# Nanobody replacements against an Ignavibacteriota DUF4286 family protein

The target was a DUF4286 family protein from Ignavibacteriota.

Target sequence: MIRYNVSVSVPQDLVGEWESWMREKHIADVVATGKFISAQLWRVLEPESADSVQFSVEYTAENLAEYEEYRAKYAPALQADHTTIFGTRVTASRRVLSEIQQW

Starting nanobody, numbered sequentially rather than by an antibody scheme: QVQLQESGGGLVQAGGSLRLSCAASGTIDRDFIVGWYRQAPGKERELVAGIFTRKWKNYADSVKSRFTISRDNAKNTVYLQMNSLKPEDTAVYYCAARLAGSLFEFYWGQGTQVTVSS

Folding the sequences together gives this model.
Amino acid sequence: MIRYNVSVSVPQDLVGEWESWMREKHIADVVATGKFISAQLWRVLEPESADSVQFSVEYTAENLAEYEEYRAKYAPALQADHTTIFGTRVTASRRVLSEIQQW
Amino acid sequence: QVQLQESGGGLVQAGGSLRLSCAASGTIDRDFIVGWYRQAPGKERELVAGIFTRKWKNYADSVKSRFTISRDNAKNTVYLQMNSLKPEDTAVYYCAARLAGSLFEFYWGQGTQVTVSS
């Protein structure tokens, strides 16, 4: 299993709009590519930031080839959707993780 | 296929207002993301405002509180109301639209000139 983690920093004044767009539109669009078998949206409780709220978006792909196809084919268009609505004030960083063991 | 036509540009004194319109020849429904961009001479094109449905809107910091983006789906048109205009707002303004969640690129209008005199 491959975990695609998108860590997102959202300014406090955009949290409501960003969260609703993620829940109502964007995550569904990402899942609709067929490259991920599941998605989760998490709010980071610790550490806190006074100016922003941190979120974690966790997508699960069956294998690395599925993720690589998402990145090459779908990611540019879907990231352009996000940038048009939220500009550069919402920032993101990304990691790709391979599961070692589950308990 | 969507074609976009901007209108409403012109010459205005600082402190004045203009309303730009972006009319589409094909249907721009609520699944389209629409943005207004501007480009001043010698500068890169920048996003000024974006809208998805009537719910999600974004503004560049330099225009926040002065500009308002809106859409009228019955008229197939997106508007940019520009108040309290400054000479720094002088640019060619472009409308762009794309189907959200798709692989299609943006459709672009031809642009409309806005000139703000001091």

All structures and binding effects here are model predictions, and experiments might show something different.

## Round 1

The starting design received A100I/L103D in CDR3. A100 had only grazed the target's K25, D29 and D81, while L103 had rested against its K73 and Y74.

Computed binding went up, and the pair became the running best. I100 packed against target K25, D103 made no lasting contact, and the binder's F104 settled onto target T33 and Y74. Two backbone-mediated hydrogen bonds were lost. The new packing may have outweighed the losses, though neither replacement could be credited separately.

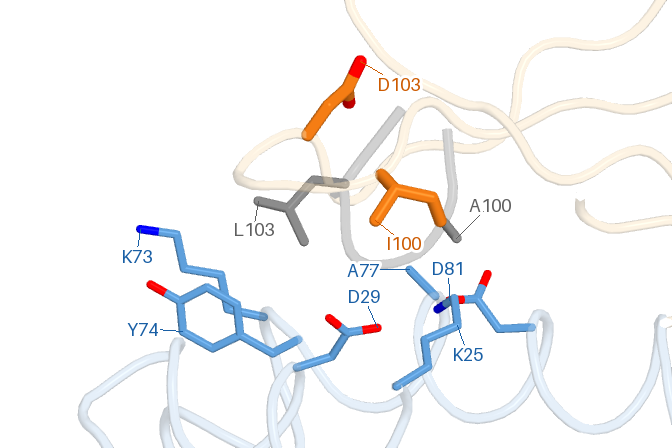
A100I/L103D near target K25, D29, K73 and Y74, with old side chains in gray, new ones in orange and target residues in blue. Each close-up shows one of several predicted models, with close polar atoms joined by dashes; the discussion ignores those that don't recur across predictions.

## Round 2

G50K put a lysine in CDR2, where the glycine had lightly touched the target's T84 and I85.

Predicted affinity decreased sharply, and the variant was dropped. No reliable bound arrangement emerged. A long, charged side chain probably could not be accommodated so close to the target helix.

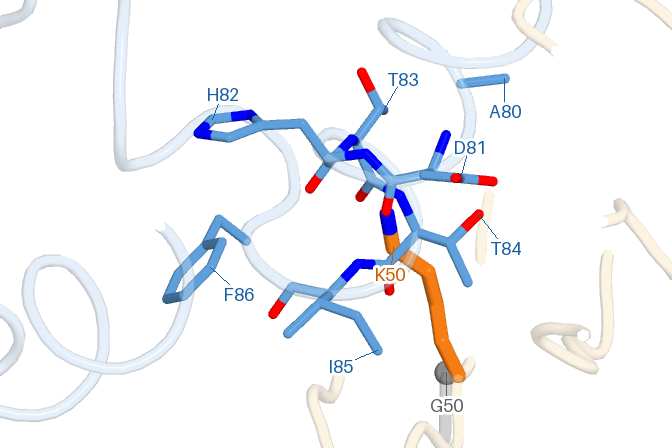
G50K overlaid on the earlier design's pose, beside target T83, T84 and I85.

## Round 3

N58L/F104Y altered two binder loops. In CDR2, N58 had hydrogen-bonded to the target's T84 backbone and leaned on I85 and F86. In CDR3, F104 had lain against target T33, Y74, A77 and L78.

The pair was computed to be highly unfavorable and was set aside. It could not be placed confidently on the target. Leucine cannot reproduce asparagine's side-chain hydrogen bonds, but this round alone could not separate the two replacements.

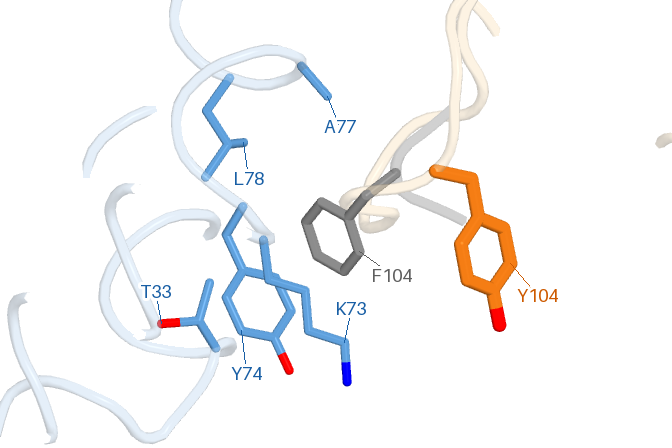
F104Y superimposed on the earlier pose, with target T33, Y74, A77 and L78.

## Round 4

Next came I51V/F52I/R98Q/I100V. The binder's I51 had brushed target T84 and I85, and its F52 had packed against target W21, K25 and I85. In CDR3, R98 had formed a salt bridge with target D81 while lying near the like-charged K25, on which I100 rested.

The modelled interface deteriorated badly, leaving the running best unchanged. There was no dependable complex to inspect. Removing an aromatic ring and a salt bridge together was a plausible cause, though individual contributions were unresolved.

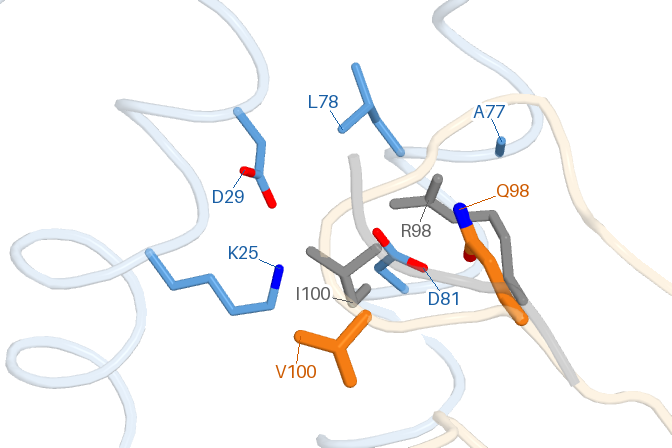
R98Q/I100V with target K25, D29 and D81.

## Round 5

V34L/I100L introduced two leucines. V34, in CDR1, had made marginal contact with target T84, and I100 had sat against target K25.

This variant was expected to be a far weaker binder and was not kept. Its position on the target was uncertain. Both replacements move a side-chain branch away from the backbone, which might have disturbed local packing, but the contacts offered no explanation.

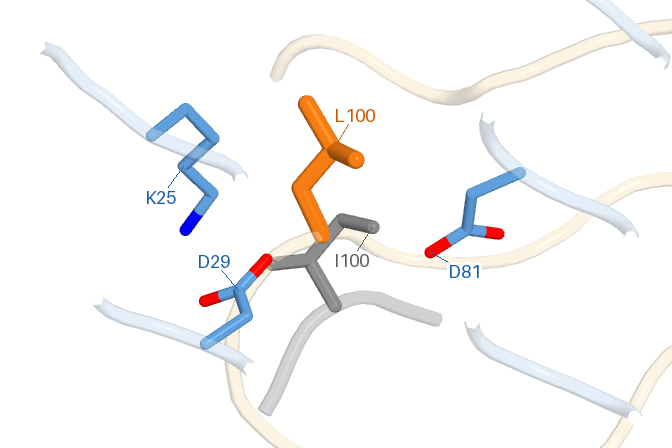
I100L beside target K25, D29 and D81.

## Round 6

F104Y was made alone, adding a hydroxyl to the binder ring that had lain on the target's T33, Y74, A77 and L78.

Predicted affinity increased, and Y104 joined the running best. It still packed on T33, Y74 and L78, and now hydrogen-bonded to the backbone of target D29. Elsewhere in the binder, R98 gained a salt bridge to D29, F106 met target D81, and W56 recovered a hydrogen bond to the target's E17 backbone.

Tyrosine apparently suited a hydrophobic patch with a polar partner at its edge. The result also pointed to N58L as the damaging replacement in round 3.

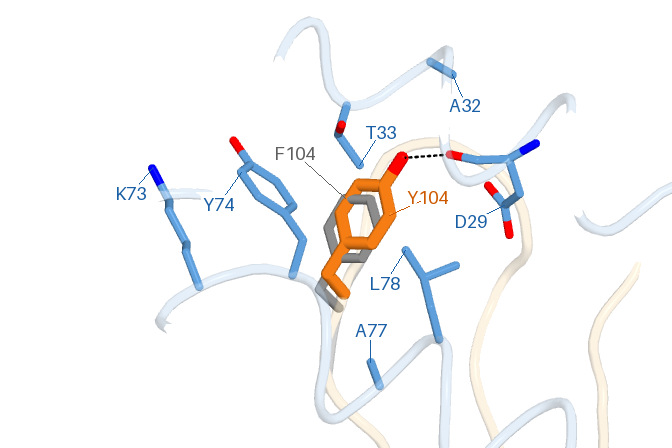
F104Y among target D29, T33, Y74 and L78.

## Round 7

G50S/F52D/G101A/Y104N changed two glycines and two aromatic residues in the binder. G50 had skimmed target T84 and I85, and G101 had no consistent partner. F52 had covered target W21, K25 and I85, while Y104 had engaged target D29, T33, Y74 and L78.

Computed binding went down steeply, and all four were discarded. No convincing bound structure remained. Small polar side chains probably could not substitute for the two rings, although the glycine replacements may also have mattered.

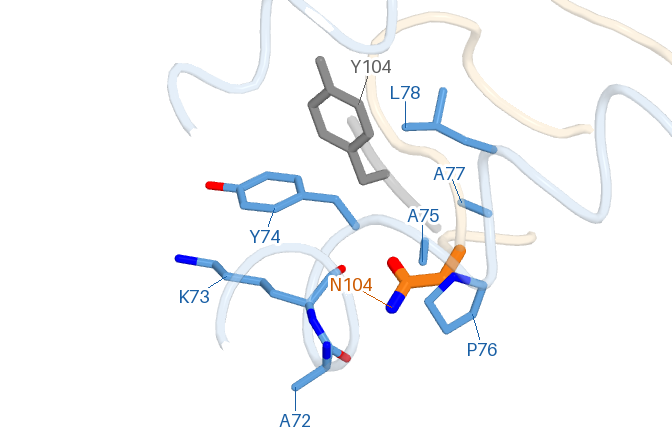
Y104N laid onto the earlier pose, near target Y74, A77 and L78.

## Round 8

W56L replaced a CDR2 tryptophan that had hydrogen-bonded to the target's E17 backbone and contacted its S20, W21, E24 and I85.

The replacement was computed to be unfavorable, so the running best retained W56. Leucine packed against target E17, I85 and F86 but lacked the hydrogen bond. The binder's K55 and R98 lost their respective salt bridges to target E24 and D29. A new hydrogen bond from binder Y37 to target T84 apparently did not compensate.

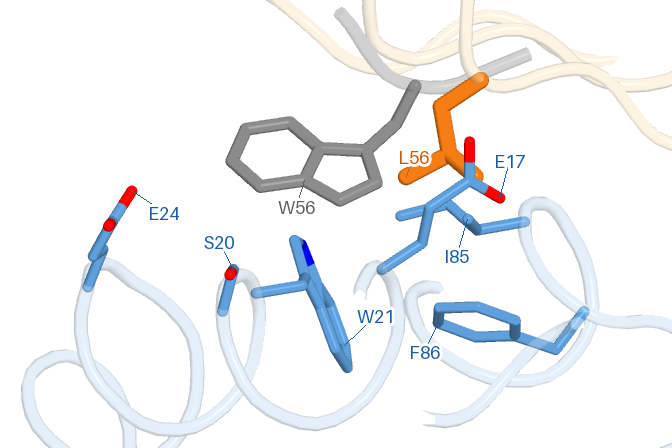
W56L with target E17, W21, E24, I85 and F86.

## Round 9

R98K exchanged one positive binder residue for another. The arginine had formed salt bridges with target D29 and D81, packed against D81, and lain close to the target's positive K25.

Predicted affinity decreased greatly, and arginine stayed. Lysine bridged only to D81, and the binder's Y104 lost its hydrogen bond to the D29 backbone, among other shifts. Charge alone seemed insufficient: arginine's broad guanidinium group can span two carboxylates more readily than lysine's single amino group.

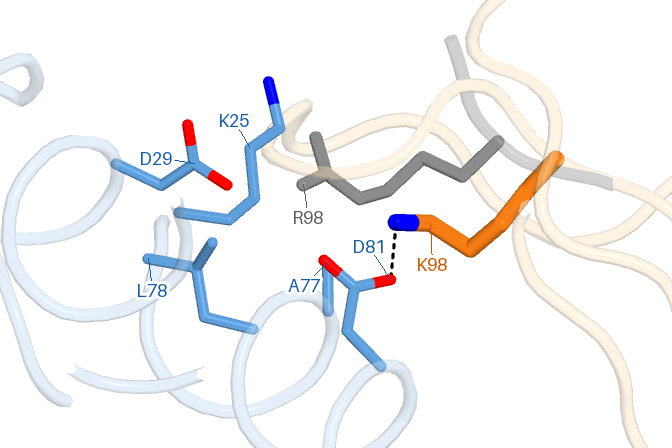
R98K beside target K25, D29 and D81.

## Round 10

This round combined G50V/K57L/G101N/F106Y. The binder's G50 had grazed target T84 and I85, K57 had just reached I85, and G101 had made no stable contact. F106, in CDR3, had rested on target A77, A80 and D81.

The modelled interface deteriorated severely, and nothing was carried forward. Without a trustworthy pose, the cause was unclear. Crowding at position 50 was one candidate, given the result for G50K.

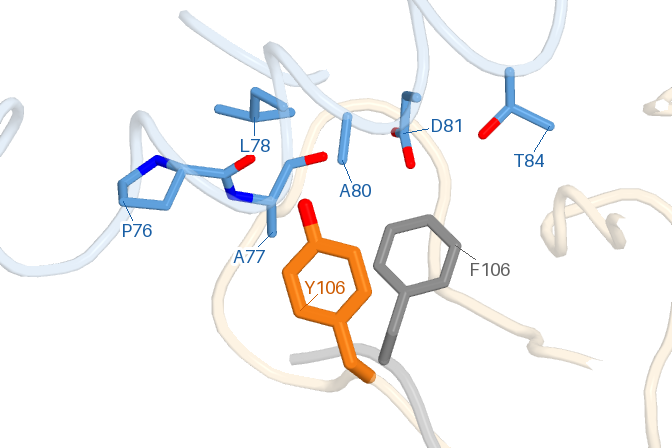
F106Y overlaid on the earlier pose, with target A77, A80 and D81.

## Round 11

D31N/W56L/S102R/F106Y spanned all three binder loops. D31 and S102 had lacked steady partners. W56 had bonded to the target's E17 backbone and touched its S20, W21, E24 and I85, while F106 had packed against target A77, A80 and D81.

Computed binding went up, and all four entered the running best. N31 hydrogen-bonded to target K25. Y106 kept the ring's packing and added hydrogen bonds to the side chain and backbone of D81. L56 lay against target E17, I85 and F86, and R102 found no regular partner. The binder's L47 and N58 also reached target T83, and I100 met target D29, although binder K55 lost its salt bridge.

Because W56L alone had been unfavorable, its companions presumably offset its cost. The hydrogen bonds from N31 and Y106 were plausible contributors, but neither replacement was isolated.

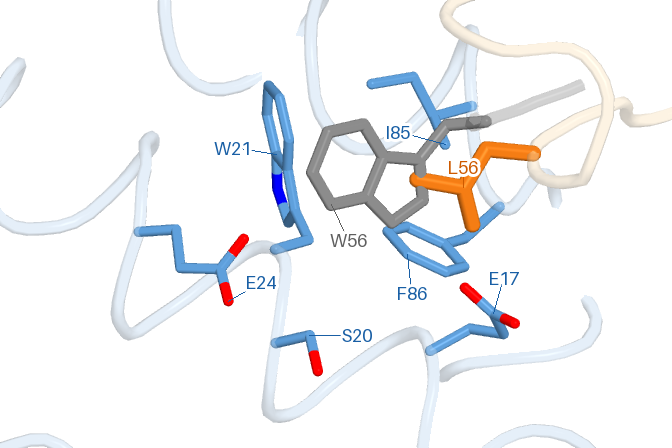
W56L near target E17, S20, W21, I85 and F86.

## Round 12

In G35V/L56N, the CDR1 glycine had scarcely contacted target T84, and the CDR2 leucine had leaned on target E17, I85 and F86.

A much weaker binder was expected, and the running best stood. The variant had no well-defined placement. Valine may have crowded the space near T84, or asparagine may have matched the hydrophobic I85 and F86 poorly.

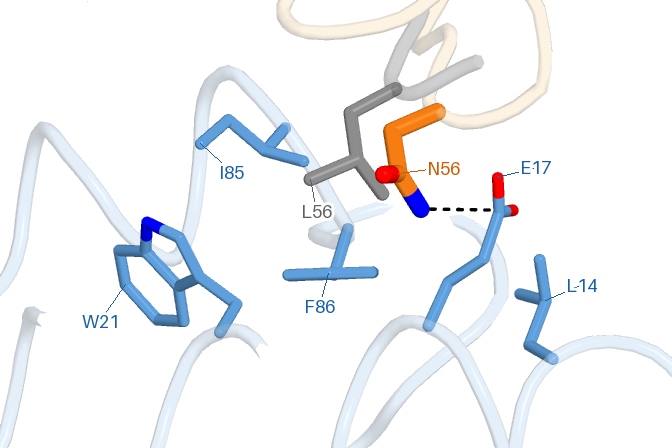
L56N with target E17, W21, I85 and F86.

## Round 13

G50N/Y106R followed. The binder's G50 had lightly touched target T84, and its Y106 had packed on target A77, A80 and D81 while hydrogen-bonding to D81.

Predicted affinity decreased by a wide margin, so neither was adopted. No credible complex was obtained. Arginine might have paired with D81, but any such benefit was probably outweighed by losing the ring, enlarging position 50, or both.

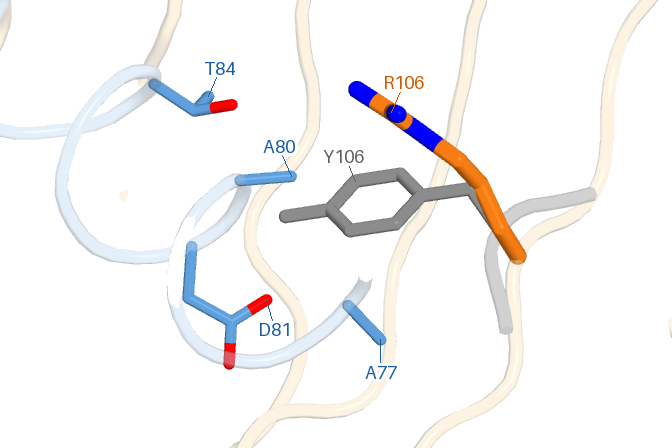
Y106R superimposed on the earlier pose, beside target A77, A80, D81 and T84.

## Round 14

K55R changed a CDR2 lysine that by now only brushed target E17.

Computed binding stayed about the same, and the running best kept K55. Arginine made similarly faint contact with E17, suggesting that this peripheral position accepted either positive side chain.

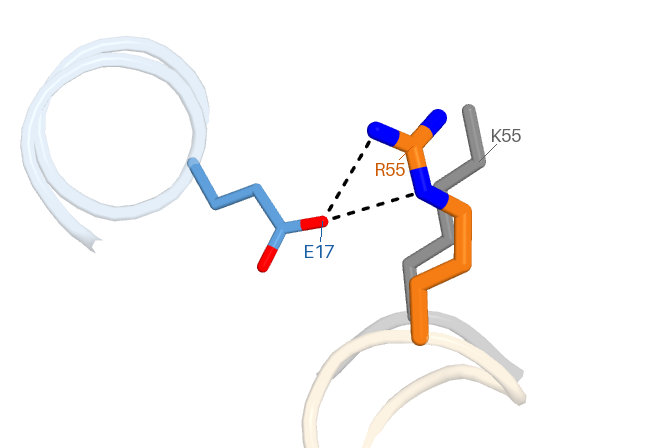
K55R next to target E17.

## Round 15

N31S/I33V/N58F/Y104W replaced four contacting binder residues. N31 had bonded to target K25, and I33 had packed against target D81, T84 and I85. N58 had bonded to the target's T83 and T84 backbone and touched I85 and F86. Y104 had bonded to target D29 while resting on T33, Y74 and L78.

The combination was computed to be strongly unfavorable and was dropped. Its binding geometry was unresolved. Phenylalanine could not supply N58's hydrogen bonds, and tryptophan lacks Y104's hydroxyl, but no single replacement could be blamed.

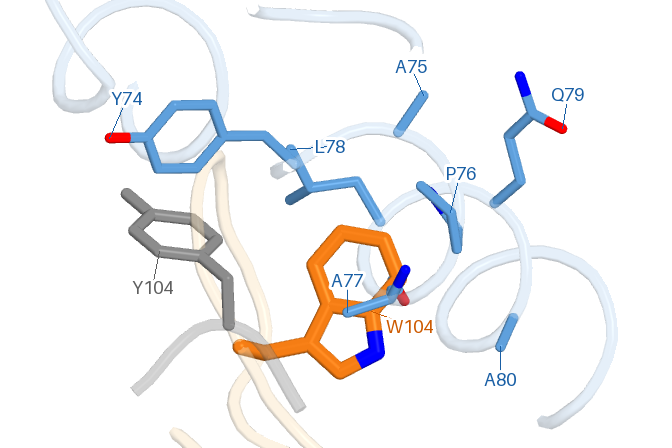
Y104W laid onto the earlier pose, near target Y74, A77 and L78.

## Round 16

K57I put a branched hydrophobic residue in CDR2, where lysine had made glancing contact with target I85.

Predicted affinity was essentially unchanged, and K57 remained. Isoleucine likewise only grazed I85, and the binder's N58 lost its bond to the target's T83 backbone. The side chain at 57 seemed to contribute little.

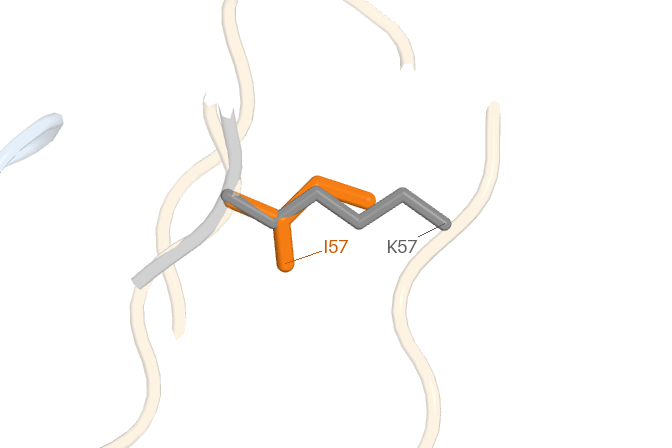
K57I, with no target residue near enough to be drawn.

## Round 17

F52I, on its own, replaced the binder ring that had lain across the target's W21, K25 and I85.

The modelled interface deteriorated markedly, and F52 was retained. Isoleucine reached only I85. The binder's N31 also lost its bond to K25, while I100 and Y104 each gave up a contact with target D29. The shorter side chain probably could not span the two target helices, which may also help explain round 4.

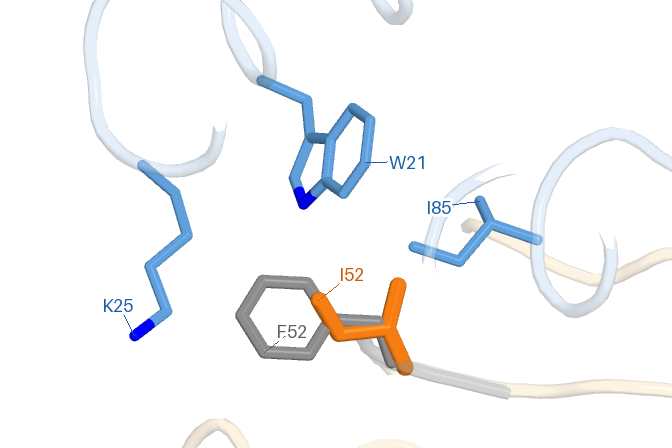
F52I among target W21, K25 and I85.

## Round 18

N58M replaced the binder asparagine that had hydrogen-bonded to the target's T83 and T84 backbone and packed against its I85 and F86.

Computed binding went far down, leaving N58 in place. Methionine touched target T84 and G87 but made neither hydrogen bond. As with the variants carrying leucine or phenylalanine here, a nonpolar side chain seemed unable to satisfy the exposed backbone near the helix end.

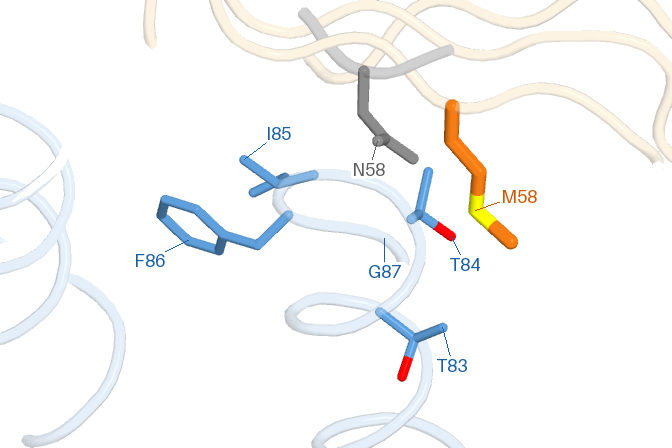
N58M with target T83, T84, I85, F86 and G87.

## Round 19

F52W enlarged the binder ring that had packed against target W21, K25 and I85.

The variant was expected to be a weaker binder and was not kept, though the loss was smaller than with isoleucine. Tryptophan retained the same partners, but binder N31 lost its bond to K25, and binder L47 and N58 lost their contacts with target T83. The larger ring may have nudged neighboring parts of the interface apart.

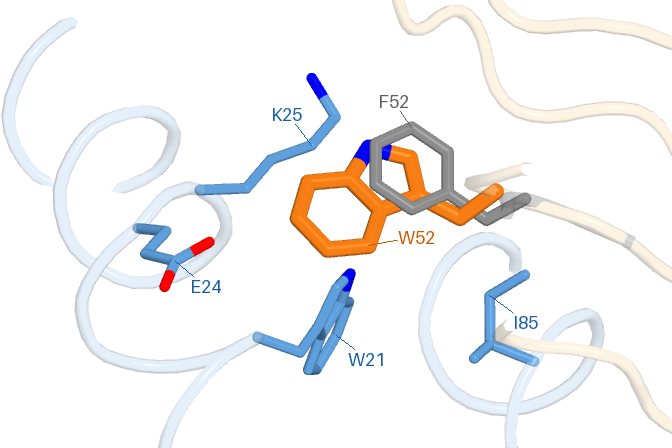
F52W beside target W21, E24, K25 and I85.

## The final design

The overall best came from round 11 and carried D31N/W56L/A100I/S102R/L103D/F104Y/F106Y. It was expected to be a far stronger binder than the starting nanobody, with moderate confidence in its modelled interface.

Final sequence: QVQLQESGGGLVQAGGSLRLSCAASGTIDRNFIVGWYRQAPGKERELVAGIFTRKLKNYADSVKSRFTISRDNAKNTVYLQMNSLKPEDTAVYYCAARLIGRDYEYYWGQGTQVTVSS

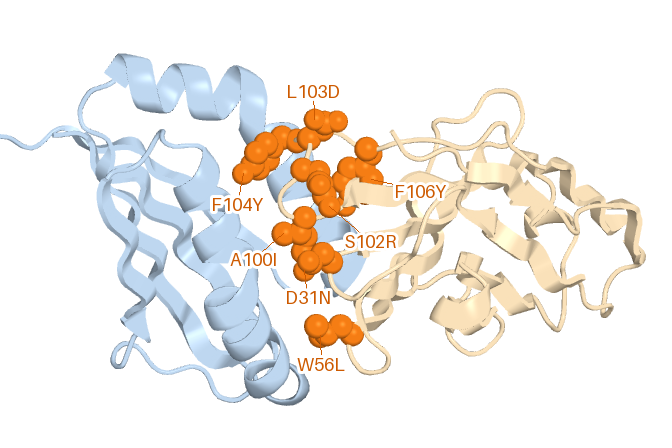
The whole final complex, with the target pale blue, the binder pale orange and side chains that differ from the start as orange spheres.

## What this target wants from a binder

The predictions favored a binder that packed across the target's helices and supplied polar partners for its D29, D81 and exposed backbone. Four binder positions had the clearest support. At 52, phenylalanine suited target W21, K25 and I85 better than isoleucine or tryptophan. At 58, asparagine bonded to the target backbone at T83 and T84. At 98, arginine joined both target aspartates. At 104, tyrosine combined ring packing with hydrogen bonding to target D29.

The binder's N31, I100 and Y106 also made contacts, but their support came only from combined replacements. At 56, tryptophan was favored in the direct comparison, even though the final design carried leucine. K55R and K57I made little difference.

The predictions argued against resizing the ring at binder position 52, making 58 hydrophobic, or treating lysine as equivalent to arginine at 98. They also favored keeping glycine at 50: every variant with a side chain there had much lower computed binding, although only lysine was tested alone.